Designing an antibody against a DUF4032 domain-containing protein

How does an antibody hold a surface on which greasy leucines lie among acidic and basic side chains? It has to cover the former without leaving the latter buried and unpaired. That was the problem posed by a site of helices and a loop on a DUF4032 domain-containing protein from an unclassified Candidatus Omnitrophota. Every structure and outcome here was computed, and none was measured in an assay.

The target sequence: MKDLKELLKDKKVVEEINKHLWNESQKAGYSIGLERATDEWLRLYAAEWMKYHNPEGYRKWKEKRKK

The starting antibody Fv, numbered sequentially along each chain: VH: QVQLVQSGAEVKKPGASVKLSCKASGYTDDYQYTNWVRQAPGQGLEWIGRINSLLNDTSYAQKFQGRATLTADESTSTAYMELSSLRSEDTAVYFCARRESWDSRLALAYWGQGTLVTVSS VL: DIQMTQSPSSLSASVGDRVTITCRASQSVSDYLNWYQQKPGKAPKLLIYAASSLQSGVPSRFSGSGSGTDFTLTISSLQPEDFATYYCQQSYSGESTFGQGTKVEIK

The first mutant was heavy-chain Arg105Glu, in CDR-H3. The arginine lay against the target's Arg43, positive charge beside positive charge. Predicted affinity after the mutation stood about level with that of the starting design, which we kept. The glutamate found no lasting partner, and heavy-chain Trp102 came away from the target's Thr38 and Asp39. Any relief from repulsion may have been offset by lost packing.

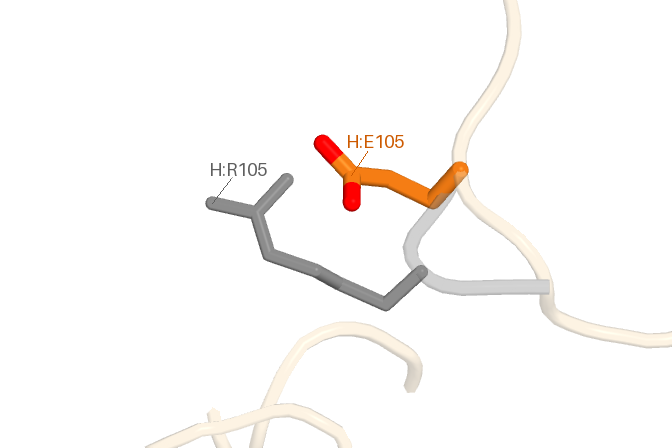
Heavy-chain Arg105Glu, with the old binder laid onto the new pose and no target residue near enough to draw; close-ups show old side chains gray, new ones orange and target residues blue. Here and below, any dashes link polar atoms that lie close in one sampled model; a bond that most other predictions lack is treated as absent in the text.

Heavy-chain Asp30Thr, in CDR-H1, replaced an aspartate that formed a salt bridge with the target's Lys5. When we introduced it, we saw tighter predicted binding, and this became the best design so far. The threonine made no persistent contact, and heavy-chain Trp102 left the target's Asp39, so the contacts did not explain the gain. Perhaps the salt bridge had barely repaid the cost of stripping water from its charges.

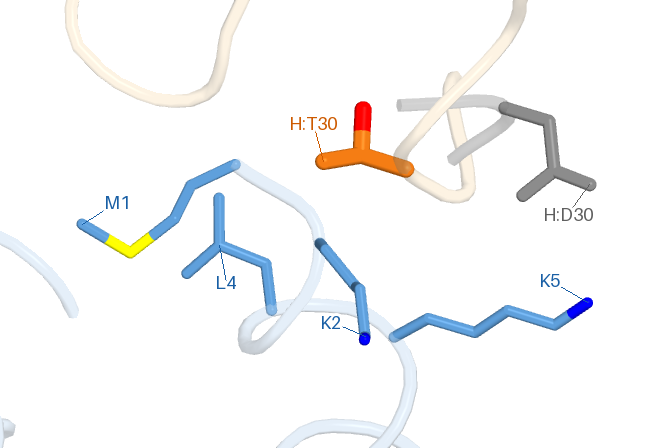
Heavy-chain Asp30Thr beside the target's Met1, Lys2, Leu4 and Lys5.

Heavy-chain Leu106Lys changed a CDR-H3 leucine that rested on the target's Glu35, Arg36 and Asp39. The modelled complex held together far less tightly than that of the best design so far. No reliable pose emerged. Despite the nearby acids, this spot probably needed nonpolar bulk, and lysine would have brought its charge close to Arg36.

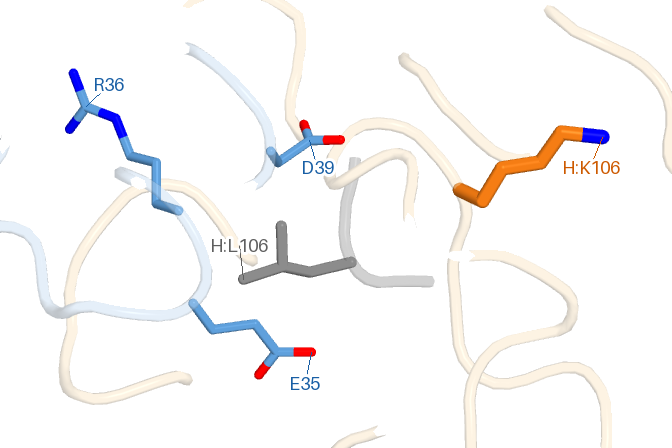
Heavy-chain Leu106Lys laid onto the earlier design's pose, with the target's Glu35, Arg36 and Asp39.

Heavy-chain Asp57Glu lengthened a CDR-H2 side chain that touched the target's Leu34. Modelled with the target, this mutant seemed a far weaker binder than the Asp30Thr design. It could not be placed with confidence, so we can only guess that the extra methylene crowded the leucine or upset the loop.

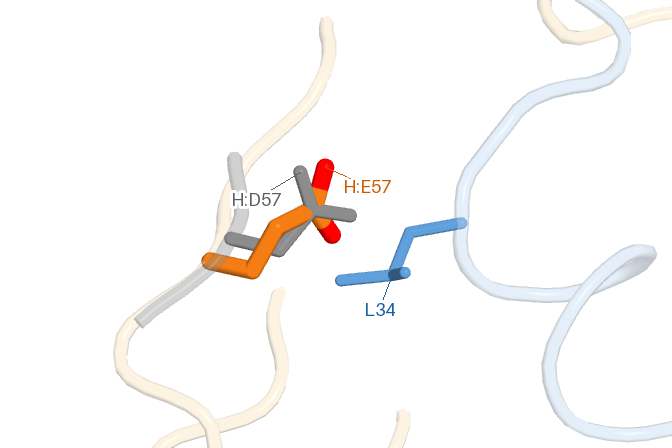
Heavy-chain Asp57Glu with the target's Leu34.

Heavy-chain Tyr31Asp removed a CDR-H1 ring that leaned on the target's Lys5. It greatly weakened predicted binding. The aspartate hardly reached the lysine, although heavy-chain Tyr33 gained a hydrogen bond to the backbone of the target's Glu35. A complementary charge was apparently no substitute for the ring's reach and surface.

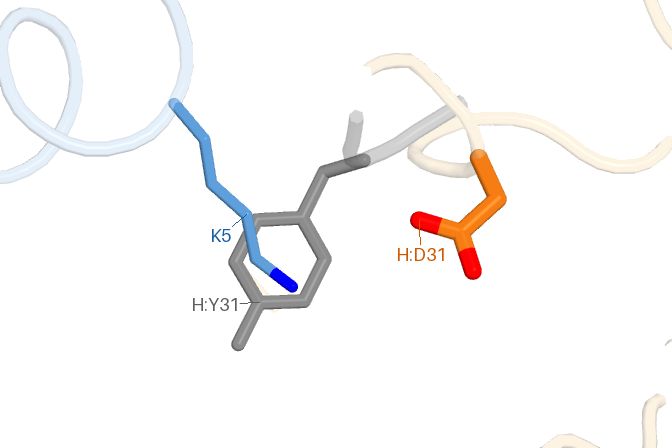
Heavy-chain Tyr31Asp near the target's Lys5, with the old binder laid onto the new pose.

Light-chain Tyr32Ile altered a CDR-L1 tyrosine that lay along the target's Arg36 and hydrogen-bonded to Arg43. Computed affinity fell below that of the best design so far. Isoleucine still touched Arg36 but could not bond to Arg43, and light-chain Tyr92 lost its side-chain hydrogen bond to Arg36. New heavy-chain packing on the target's Thr38 and Asp39 seemingly could not make up for those polar contacts.

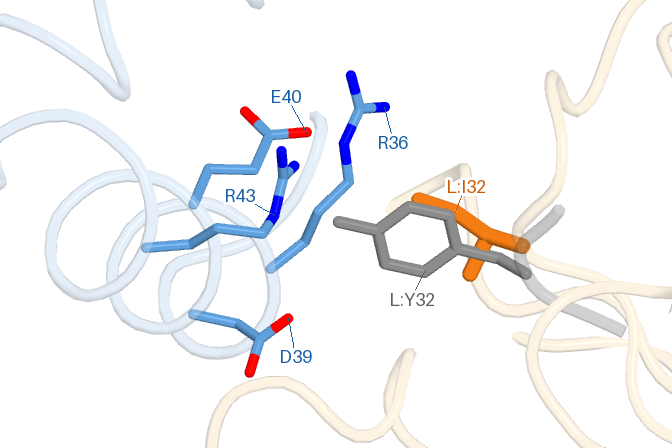
Light-chain Tyr32Ile with the target's Arg36, Asp39, Glu40 and Arg43.

Heavy-chain Arg99Tyr replaced a CDR-H3 arginine that by then formed salt bridges with the target's Glu35 and Asp39. With it, we saw much looser binding in the prediction. Tyrosine touched and hydrogen-bonded to Glu35, but contacts elsewhere with the target's Leu4, Tyr30 and Arg36 slipped. A neutral ring presumably could not balance this acidic patch.

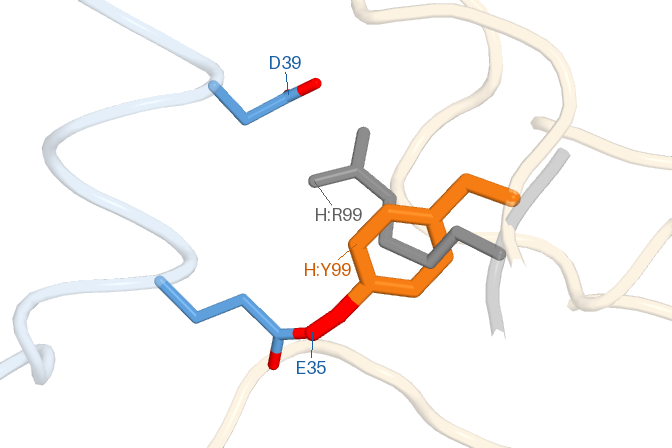
Heavy-chain Arg99Tyr with the target's Glu35 and Asp39.

Heavy-chain Asp29Lys reversed a charge in CDR-H1, at a residue with no regular target contact. The complex was predicted to be far weaker than that of the best design so far. The lysine made no regular contact either, leaving the loss unexplained. Loop shape, or repulsion from the lysines of the target's first helix, might have mattered.

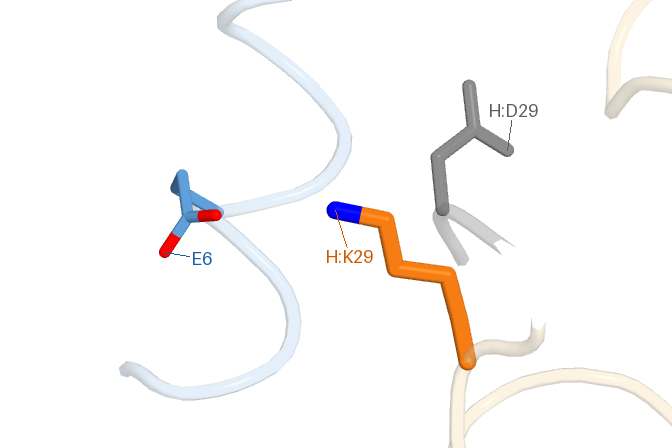
Heavy-chain Asp29Lys and the target's Glu6, with the old binder laid onto the new pose.

Light-chain Tyr92Arg changed a CDR-L3 residue that packed against the target's Arg36 and hydrogen-bonded to it through both backbone and side chain. As modelled, the mutant looked a far weaker binder. The backbone bond and packing survived, but arginine now faced arginine. That repulsion probably outweighed the gains elsewhere, including a salt bridge from heavy-chain Asp103 to the target's Arg43.

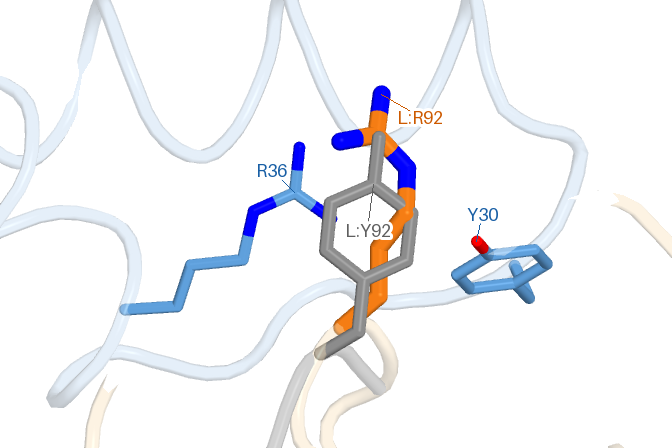
Light-chain Tyr92Arg with the target's Tyr30 and Arg36.

Light-chain Tyr32Asn returned to the tyrosine that met the target's Arg36 and Arg43. It sharply weakened predicted binding, and no trustworthy pose was found. Taken with the isoleucine mutant, this suggested that the position needed both a broad packing surface and a polar tip with long reach.

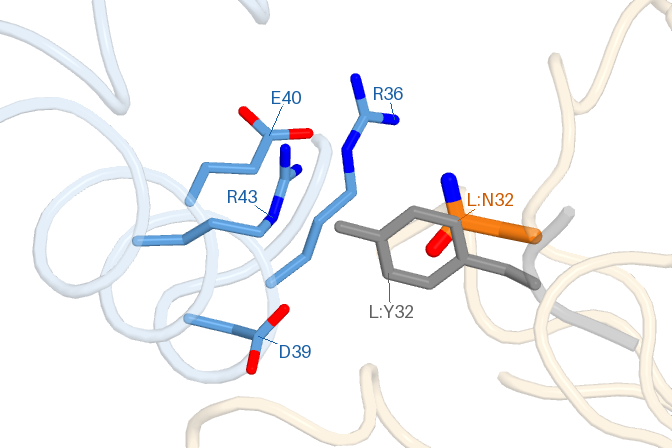
Light-chain Tyr32Asn with the target's Arg36, Asp39, Glu40 and Arg43.

Heavy-chain Ser104Thr added a methyl group to a CDR-H3 residue that had no stable contact with the target. Expected affinity stayed about level with that of the Asp30Thr design, which remained our parent. Threonine also stayed clear of the target, which probably explained the tolerance.

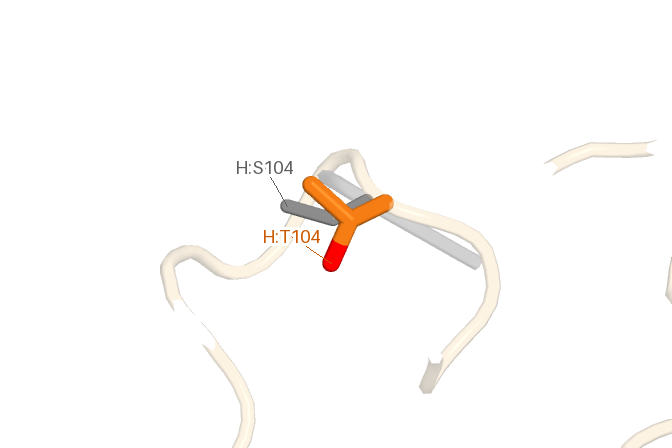
Heavy-chain Ser104Thr, with no target residue near enough to draw.

Light-chain Ser93Thr made the same substitution in CDR-L3, where the serine sat against the target's Tyr30. Once it was introduced, we saw looser computed binding. Threonine kept that contact, so the cause was unclear; its branch may have fitted poorly where the two loops met.

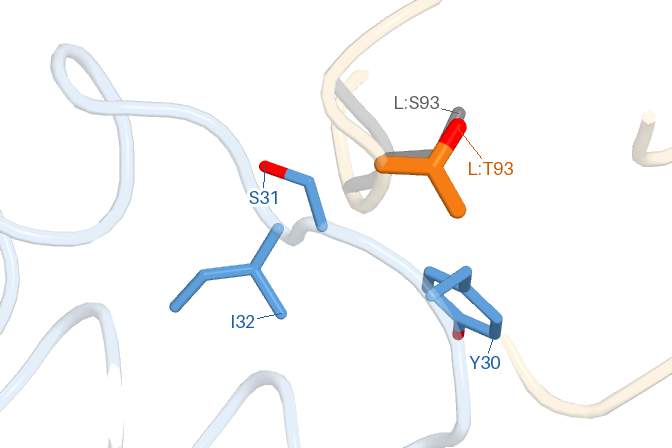
Light-chain Ser93Thr with the target's Tyr30, Ser31 and Ile32.

Heavy-chain Arg50Val removed a CDR-H2 arginine that lay against the target's Glu35 and formed a salt bridge with it. The modelled complex was less tight than that of the best design so far. Valine only grazed Glu35, and light-chain Tyr92 lost its side-chain bond to the target's Arg36. Heavy-chain Tyr31 and Tyr33 picked up the target's Thr38, but that apparently did not replace the ion pair.

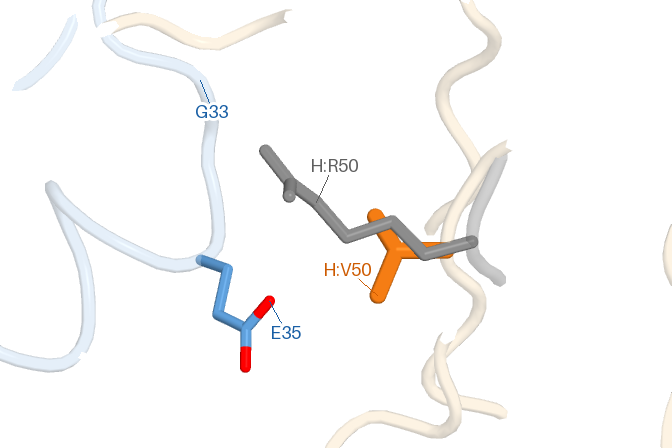
Heavy-chain Arg50Val with the target's Gly33 and Glu35.

Light-chain Ser93Arg put a long, charged side chain in place of the serine touching the target's Tyr30. In the model, it appeared to be a weaker binder. Arginine still met Tyr30, but light-chain Gly94 lost its backbone bond to the target's Ser31, and the heavy chain let go of Leu4 and Lys9 while regaining a contact with Asp39. As with threonine, extra bulk may have disturbed the fit.

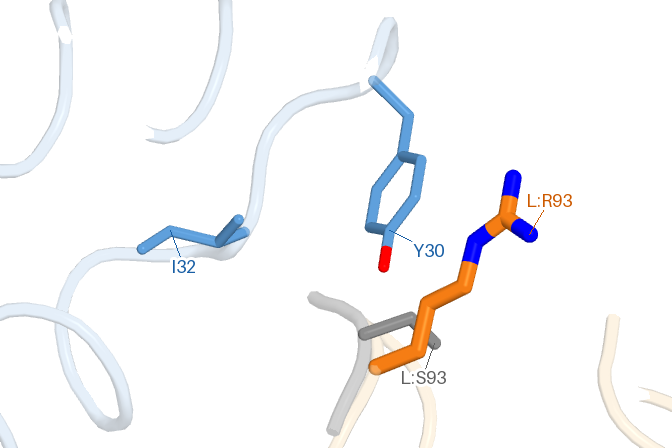
Light-chain Ser93Arg with the target's Tyr30 and Ile32.

Light-chain Tyr92Met exchanged the ring that packed on and bonded to the target's Arg36 for a flexible, neutral chain. It had little effect on predicted binding and was not carried forward. Methionine kept the packing and backbone bond, while light-chain Ile2 reached the target's Tyr30 and CDR-H3 added packing on Asp39. The tyrosine's hydroxyl therefore seemed dispensable.

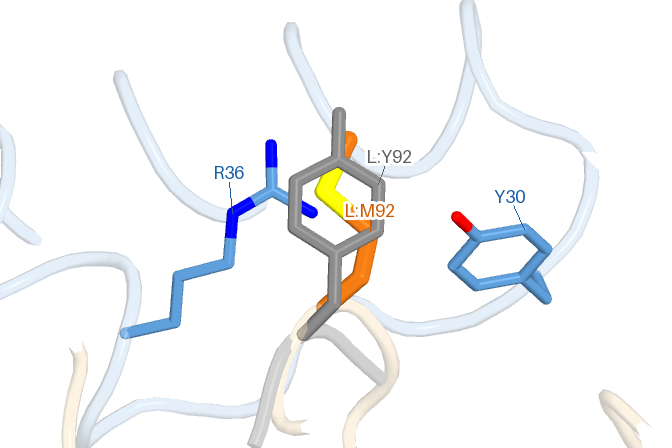
Light-chain Tyr92Met with the target's Tyr30 and Arg36.

Heavy-chain Leu54Met changed a CDR-H2 leucine nestled against the target's Leu8 and Lys9. Predicted affinity dropped below that of the best design so far. Methionine touched the target's Lys5 instead, suggesting that the compact, branched leucine better fitted this face of the helix.

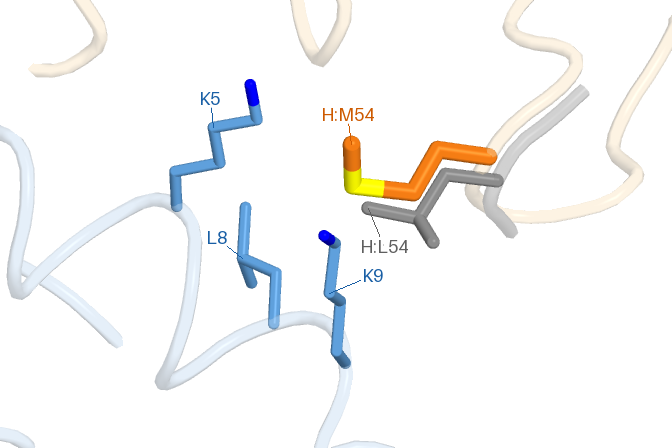
Heavy-chain Leu54Met with the target's Lys5, Leu8 and Lys9.

Heavy-chain Trp102Tyr replaced the CDR-H3 tryptophan that covered the target's Leu4, Leu8, Thr38 and Leu42. When we introduced it, we saw tighter modelled binding, and it joined Asp30Thr in the best design so far. Tyrosine kept Leu4 and Leu42 and added Asp39 and Arg43. Heavy-chain Tyr31 now touched the target's Thr38 and hydrogen-bonded to Asp39, while heavy-chain Thr30 bonded to the Lys5 backbone. The smaller ring may have let CDR-H1 settle in, outweighing the loss of heavy-chain Arg99's bridge to Glu35 and light-chain Tyr92's side-chain bond to Arg36.

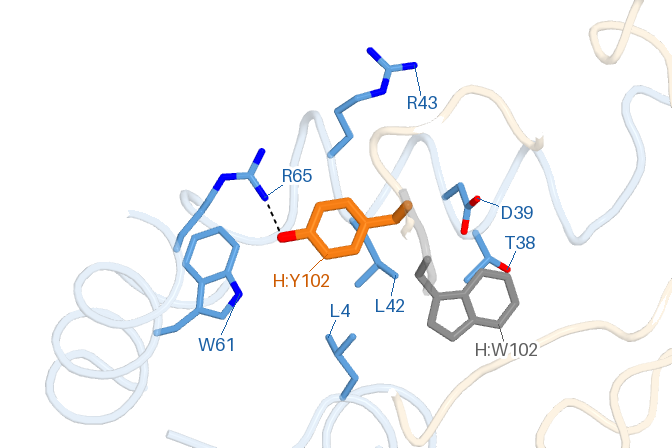
Heavy-chain Trp102Tyr with target residues including Leu4, Thr38, Asp39, Leu42 and Arg43.

Light-chain Tyr92Gly removed the side chain from a residue that still packed on the target's Arg36 and bonded to it through the backbone. This complex was predicted to bind more tightly than the best design so far, and we kept the mutation. The backbone bond remained. Light-chain Gly94 lost its bond to the target's Ile32, but light-chain Gln27 packed on the target's Tyr30 and light-chain Ser28 made a backbone hydrogen bond with it. Removing the ring plausibly let CDR-L1 approach the target's loop.

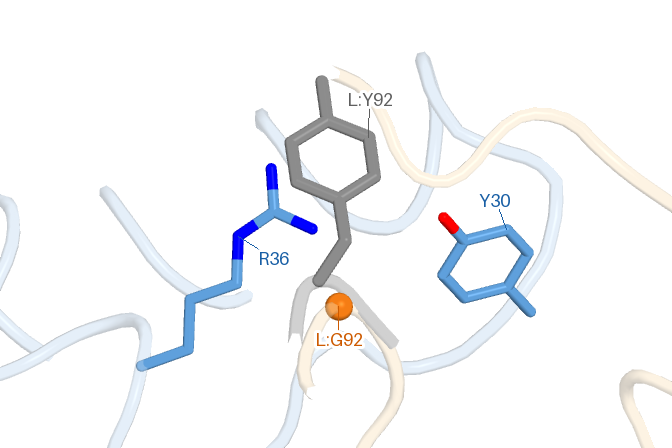
Light-chain Tyr92Gly with the target's Tyr30 and Arg36.

The best design overall thus carried heavy-chain Asp30Thr/Trp102Tyr and light-chain Tyr92Gly. It was predicted to bind far better than the starting antibody, with a confidently modelled interface.

The final sequence: VH: QVQLVQSGAEVKKPGASVKLSCKASGYTDTYQYTNWVRQAPGQGLEWIGRINSLLNDTSYAQKFQGRATLTADESTSTAYMELSSLRSEDTAVYFCARRESYDSRLALAYWGQGTLVTVSS VL: DIQMTQSPSSLSASVGDRVTITCRASQSVSDYLNWYQQKPGKAPKLLIYAASSLQSGVPSRFSGSGSGTDFTLTISSLQPEDFATYYCQQSGSGESTFGQGTKVEIK

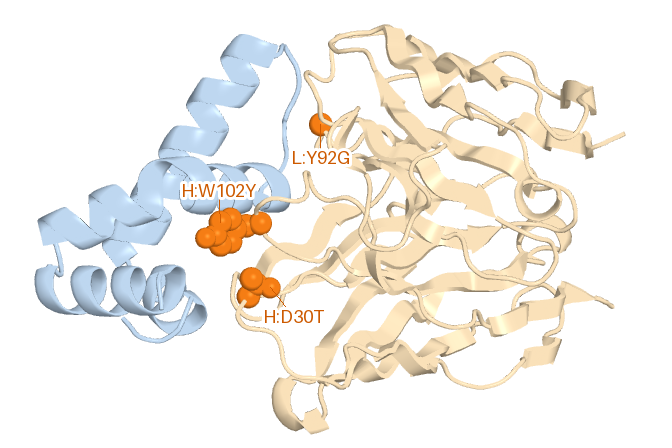
The whole final complex, with the target pale blue, the binder pale orange and side chains that differ from the start as orange spheres.

So what did this target want? The predictions favored nonpolar cover for its helices: heavy-chain tyrosines at 31 and 102 over the patch around Leu42, and heavy-chain leucines at 54, against Leu8 and Lys9, and at 106, against Glu35, Arg36 and Asp39. They favored heavy-chain arginines at 50 and 99 to pair with the target's Glu35 and Asp39, and light-chain Tyr32 to pack on Arg36 and bond to Arg43. Beside the target's loop they favored small light-chain residues, with glycine at 92, serine at 93 and backbone hydrogen bonds doing much of the work. On the heavy chain, neutral threonine was preferred at 30, and aspartate over the alternatives tried at 29 and 57.

The predictions argued against placing a positive charge beside the target's Arg36, removing the arginines that met its acids, and enlarging light-chain 93. They also warned against trading a well-packed side chain for a charge merely because an opposite charge lay nearby.